The target is a bacterial plasmid stabilization protein: MKVKIDKSFEKDTKKVKDKKLLAKVADVIEQVQSSENNRGIKNLKKLKGSHNCYRIRVGEYRIGIIIEGEMVEFIRFLPRKNVYDQFP

The starting design is a 67-residue minibinder: MTQEKFLAMMRAKGQGIAKKNVQDTAEELEGEGPLTKEDRASLESAYANFSMIFEAKVAKMEEEMNQ

The two are predicted to dock like this:
């Protein structure tokens, strides 16, 4: 699938100092790019109330994404407690 | 395959992902006219961010191999 990085995701990840956490983010980006469809994306959950919004679990963090066809937009990288209130 | 060659291959893979994403974004922007200075700065920032993320993965792999 095609990966698109939003400016807000760039901002969220730039402040991450934990290299092991960033390595997990890299694994997610690579996995999404290598996947043919949503079924290939691990730890994926659709979010209620928003069109085409999903999250991917990464430890205590969540990656907020939008999926349209074969394009996946990475929007936010937030603690799990914040994703349901701050994403989209 | 040697450790050095494996790590170089993983680094190149991460760079390839970063370049493809930045190139795709540049093509979308060019569809609306010539790239501005702000566009070029934004693309450089995106590439740096991708590089940071994937270098963290390479560094983790190198650390694990040296245990």
């Amino acid at each position: 699938m095609k990966v698109k990085i939003d400016k807000s995701f760039e901002k969220d990840t730039k402040k991450v100092k934990d290299k092991k956490l960033l390595a997990k983010v890299a694994d997610v980006i690579e996995q999404v790019q290598s996947s043919e469809n949503n079924r290939g994306i691990k730890n994926l959950k659709k979010l209620k109330g928003s069109h085409n919004c999903y999250r991917i679990r990464v430890g205590e963090y969540r990656i907020g994404i939008i999926i349209e066809g074969e394009m996946v937009e990475f929007i936010r990288f937030l603690p799990r407690k914040n994703v349901y209130d701050q994403f989209p | 395959m040697t450790q050095e060659k494996f790590l170089a291959m993983m680094r190149a893979k991460g760079q390839g992902i970063a370049k493809k994403n930045v190139q795709d974004t540049a093509e979308e922007l060019e569809g609306e006219g010539p790239l501005t200075k702000e566009d070029r700065a934004s693309l450089e920032s995106a590439y740096a961010n991708f590089s940071m993320i994937f270098e963290a993965k390479v560094a983790k792999m190198e650390e694990e191999m040296n245990q």

Two binder helices cover the site. The first lies by the target strand running from K2 to I5 and reaches target E30 and Q33. The second mainly meets the target's helices, where nonpolar L22, A23, V25, A26 and I29 sit among polar residues such as E10, T13, K19 and D27. All structures and binding effects here are computed, not measured. Each variant is compared with the reference, the best design so far.

The first edit is T25M, in helix 1, where the threonine makes no steady target contact. Owing to this edit, the predicted complex strengthens, and the variant becomes the reference. M25 rests against target K4 and I5, probably because its longer side chain spans a gap. Binder A46 and N49 also gain contact with target I5, and binder F50 with target V3.

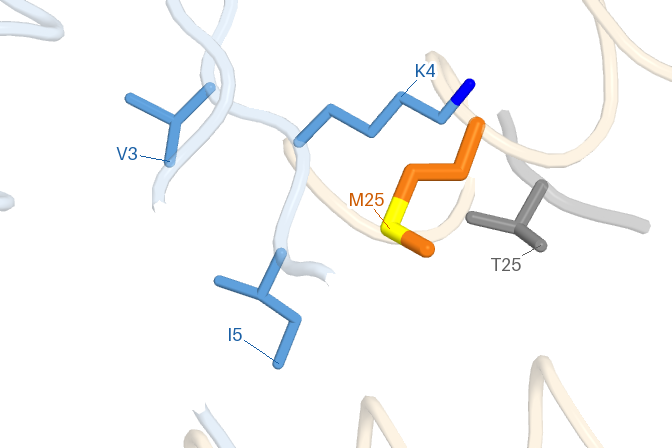
T25M beside target V3, K4 and I5, with the old side chain gray, the new one orange and target residues blue. Throughout, dashed lines are the polar contacts of just the one model drawn; some don't hold up in repeat predictions, and the text doesn't count them.

I17N alters a helix 1 isoleucine that lies against target E30. The binder's predicted grip is thereby greatly loosened, and no reliable bound arrangement emerges. Nonpolar bulk may matter here, since even a glutamate offers carbon atoms to pack against.

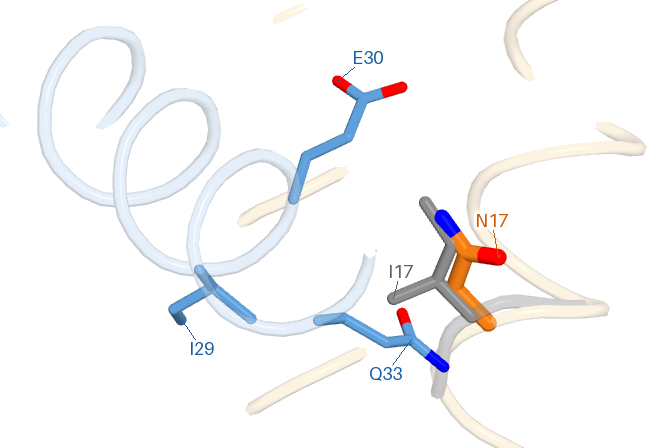
I17N overlaid on the reference pose, near target I29, E30 and Q33.

N21T replaces a helix 1 asparagine that touches target V3 and hydrogen-bonds to its backbone. The model expects binding to fall sharply. T21 still touches V3 but bonds to target Q33 instead, and binder M52 loses target L22. The shorter, branched side chain may seat the binder differently.

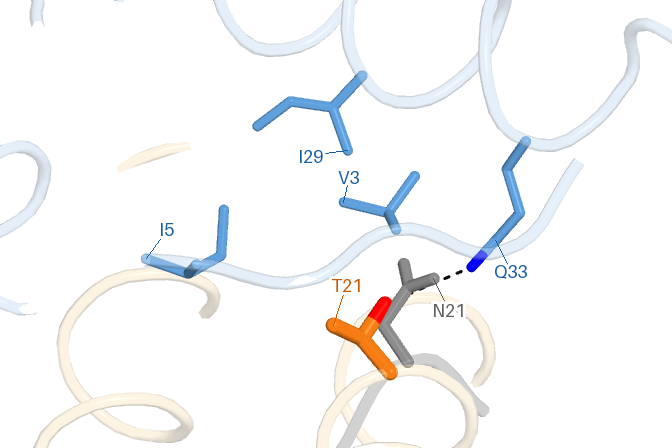
N21T among target V3, I5, I29 and Q33.

N21I puts a nonpolar residue in place of that same partner of target V3. This binder is predicted to bind far more weakly than the reference. I21 only grazes target I29, while binder A46 and N49 lose target I5 and binder M52 loses target T13. These losses suggest a poor fit that disturbs helix 2.

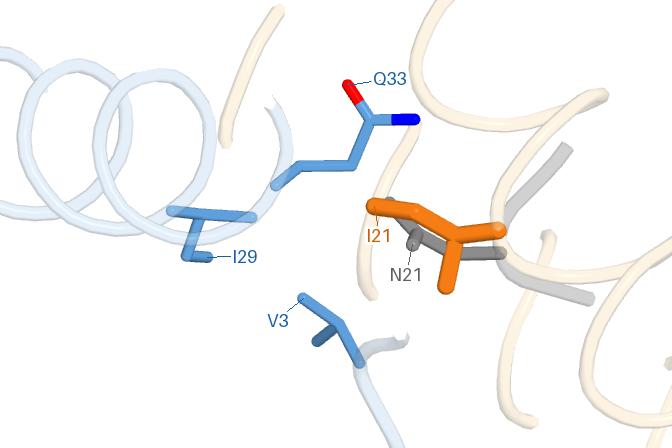
N21I with target V3, I29 and Q33.

A56M enlarges a helix 2 alanine nestled against target K19 and L22. With this edit, the modelled complex weakens greatly and has no dependable pose. There is probably too little room for methionine.

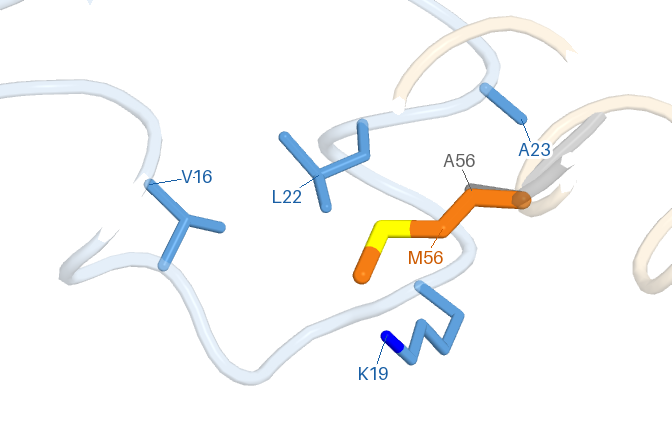
A56M overlaid on the reference pose, near target K19, L22 and A23.

D24E lengthens the helix 1 aspartate that touches target K2. The predicted grip becomes much looser, and the binder cannot be placed with confidence. Because the charge is unchanged, side-chain geometry may be responsible, though the contacts do not show how.

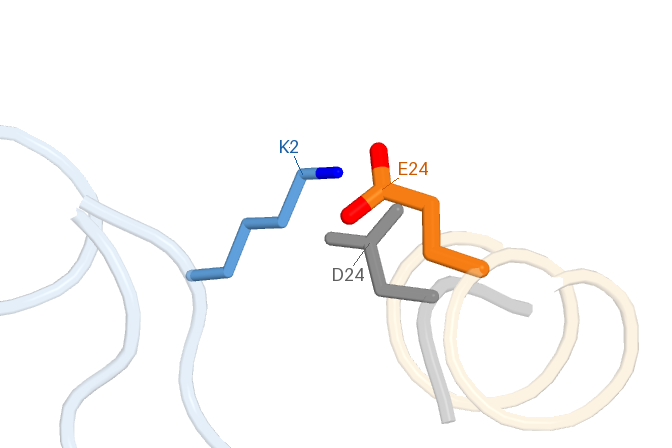
D24E overlaid on the reference pose, beside target K2.

M52H changes a helix 2 methionine spanning target T13, K14 and L22. For this edit, the model expects a steep fall in binding. H52 keeps only L22, and binder N21 loses its hydrogen bond to the target backbone. A rigid, polar ring seems unable to follow the surface as methionine does.

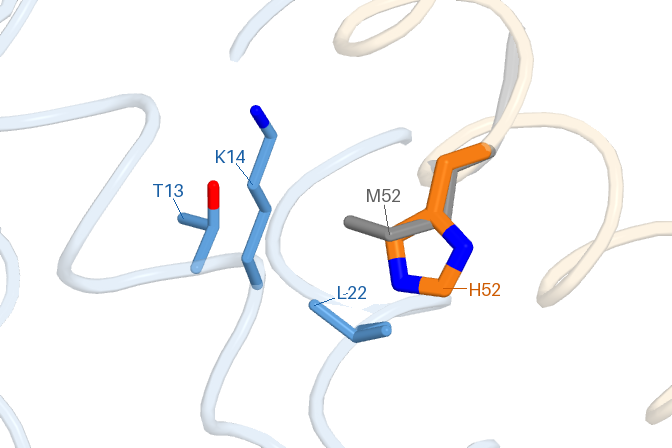
M52H with target T13, K14 and L22.

E63T sits near the end of helix 2, where the glutamate just brushes target K20. Computed binding is far weaker than the reference's, with no trustworthy pose. So slight a contact hardly explains this, although lost charge attraction or a less stable helix could contribute.

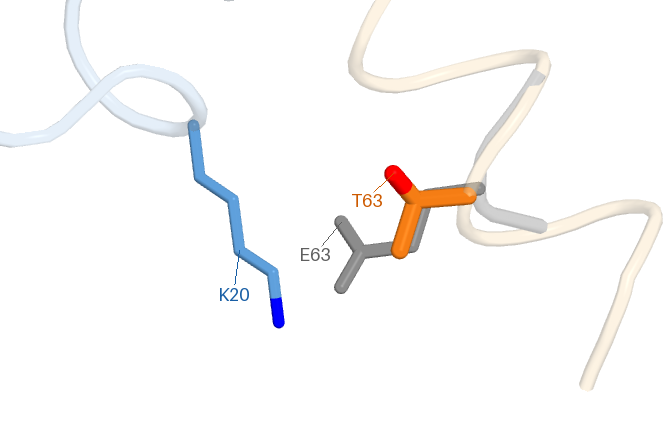
E63T overlaid on the reference pose, beside target K20.

K57L removes a helix 2 lysine that lies across target A23 and A26 and forms salt bridges with target D27 and E30. Owing to the swap, the predicted complex weakens severely, leaving its arrangement uncertain. Leucine can offer nonpolar contact but cannot pair with either acid, which is the likely cost.

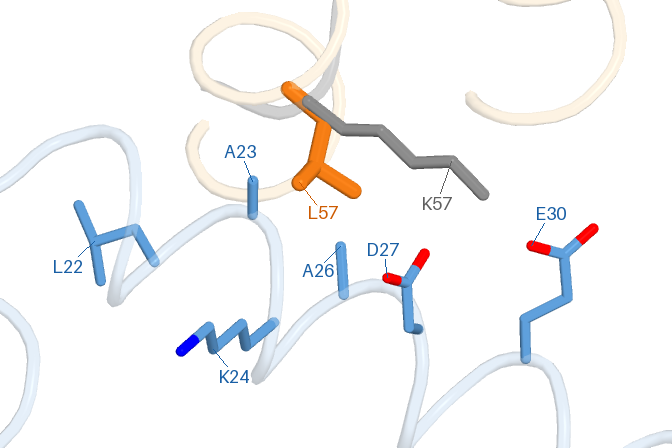
K57L overlaid on the reference pose, near target A23, A26, D27 and E30.

K60V alters the lysine one turn along, which touches only target A23. The modelled grip is thereby tightened, and K60V joins T25M in the reference. V60 contacts target K19, K20 and A23, although binder N21 loses its bond to the target backbone. Valine probably helps by packing against the lysines' carbon chains while removing a repelling positive charge.

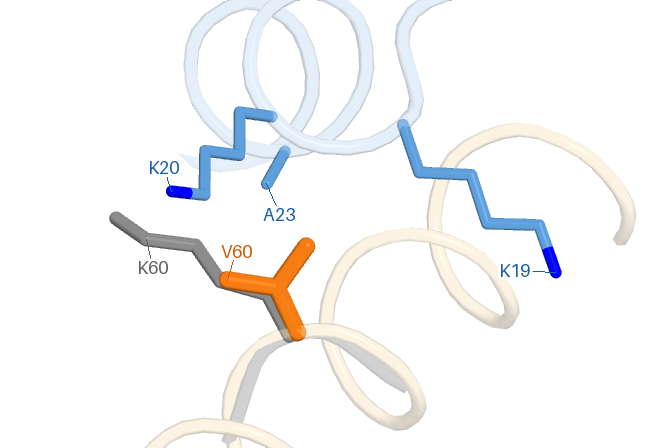
K60V with target K19, K20 and A23.

N21I returns on this reference, where the asparagine touches target V3 without the hydrogen bond. The model expects binding to drop steeply and finds no convincing pose. Loss of that bond is therefore unlikely to be isoleucine's whole problem.

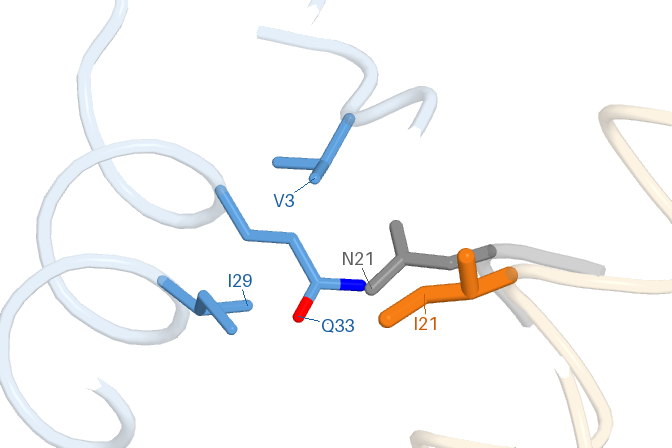
N21I overlaid on the reference pose, near target V3, I29 and Q33.

N21I+A46V changes both the asparagine on target V3 and a helix 2 alanine on target I5. This binder is predicted to bind much more weakly than the reference, and its placement is unresolved. Extra bulk at binder position 46 apparently does not help I21 fit, though the two effects cannot be separated.

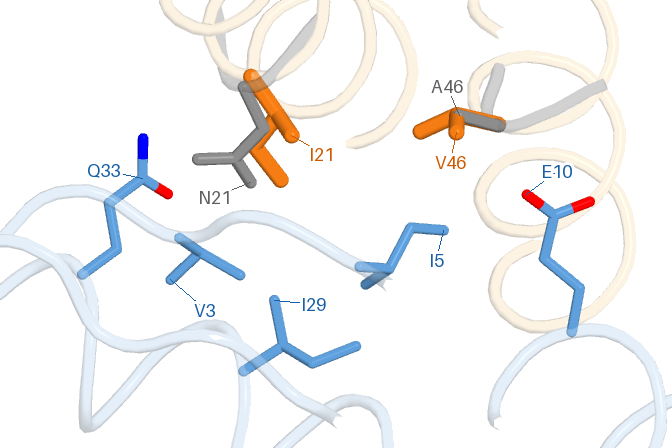
N21I+A46V overlaid on the reference pose, near target V3, I5, E10 and I29.

E28R+F54N replaces a helix 1 glutamate salt-bridged to target K4 and a helix 2 phenylalanine covering target A26 and I29. Owing to the pair, the computed complex weakens greatly, and no reliable pose remains. Charge repulsion, lost nonpolar packing or both could be responsible.

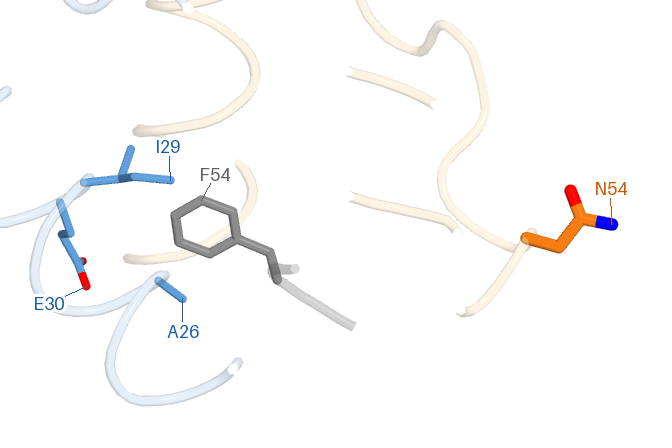
F54N overlaid on the reference pose, near target A26, I29 and E30.

A56I gives the binder a branched side chain where alanine meets target K19 and L22. Its predicted hold loosens sharply. I56 keeps both contacts, but binder M25 and A46 lose target I5, and binder S45 loses a hydrogen bond to target K7. As with methionine, the added bulk probably pushes the binder out of place.

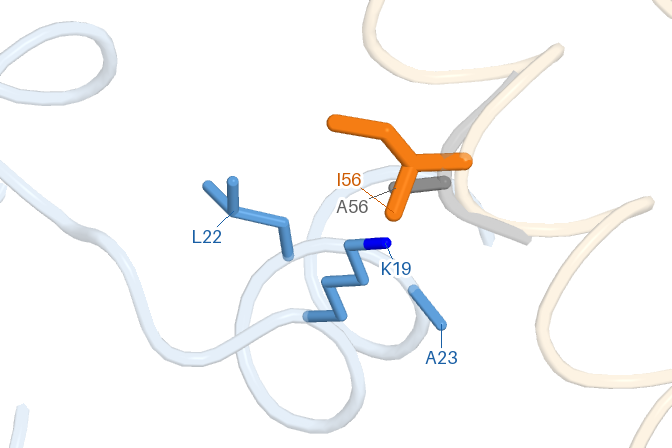
A56I with target K19, L22 and A23.

N21I+F50L changes the asparagine on target V3 together with a helix 2 phenylalanine touching target V3, I5 and I29. For this pair, the model expects binding to rise, and both edits enter the reference. I21 contacts V3 and L50 keeps I5 and I29, while binder A46 and N49 let go of target I5. N21I alone fares badly on the same background, so the smaller leucine plausibly makes room for it. F50L is not tested by itself.

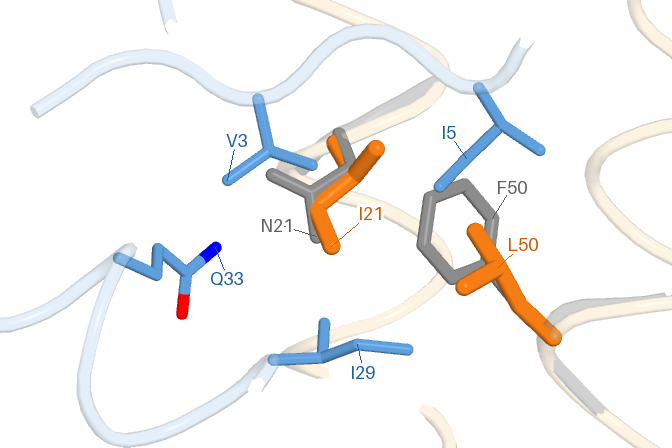
N21I+F50L among target V3, I5, I29 and Q33.

I21K places a charge where isoleucine now rests on target V3. Predicted binding is far weaker than the reference's. K21 touches target V3 and Q33, but binder M25 loses target I5 and binder E28 loses its salt bridge to target K4. A long, charged side chain here seems to unsettle helix 1 along the strand.

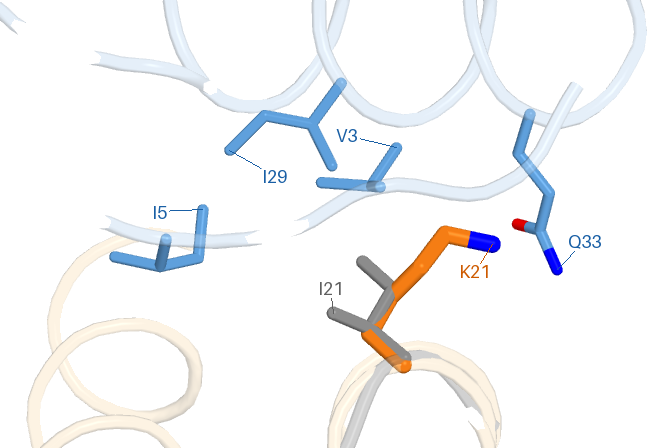
I21K among target V3, I5, I29 and Q33.

The best design overall carries N21I+T25M+F50L+K60V and is predicted to bind far better than the start: MTQEKFLAMMRAKGQGIAKKIVQDMAEELEGEGPLTKEDRASLESAYANLSMIFEAKVAVMEEEMNQ

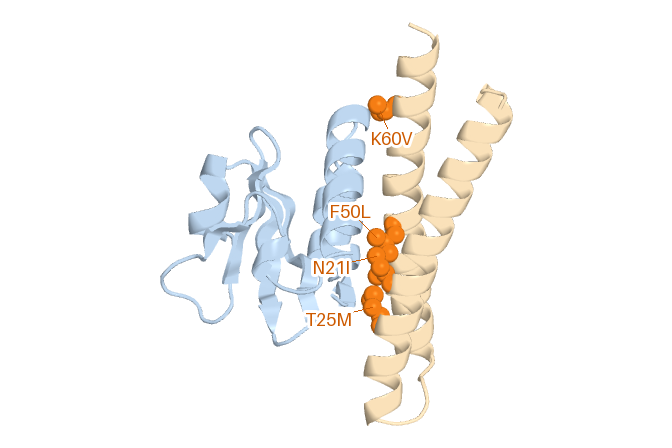
The final complex, with the target pale blue, the binder pale orange and side chains that differ from the start as orange spheres.

Against this target, the predictions favor a closely fitted nonpolar center. Binder M25 reaches target K4 and I5, while binder I21 and L50 work as a pair over target V3, I5 and I29. Along the target's helices, the preferred binder residues are nonpolar I17, flexible M52, small A56 and uncharged V60. Binder I53 and F54 also cover target A26 and I29, though no variant isolates their contribution.

Around that center, the predictions favor keeping binder K57 opposite target D27 and E30, and binder D24 and E63 near target lysines. The final model also has salt bridges from binder K13 and E28 to target E30 and K4, respectively, and hydrogen bonds from binder S45 and N49 to the target helix bearing K7, E10 and T13. The predictions argue against enlarging binder position 56, removing the charge at 57, or putting asparagine at 17 or histidine at 52. At position 21 they disfavor lysine beside L50, and either threonine or isoleucine while the bulky F50 remains.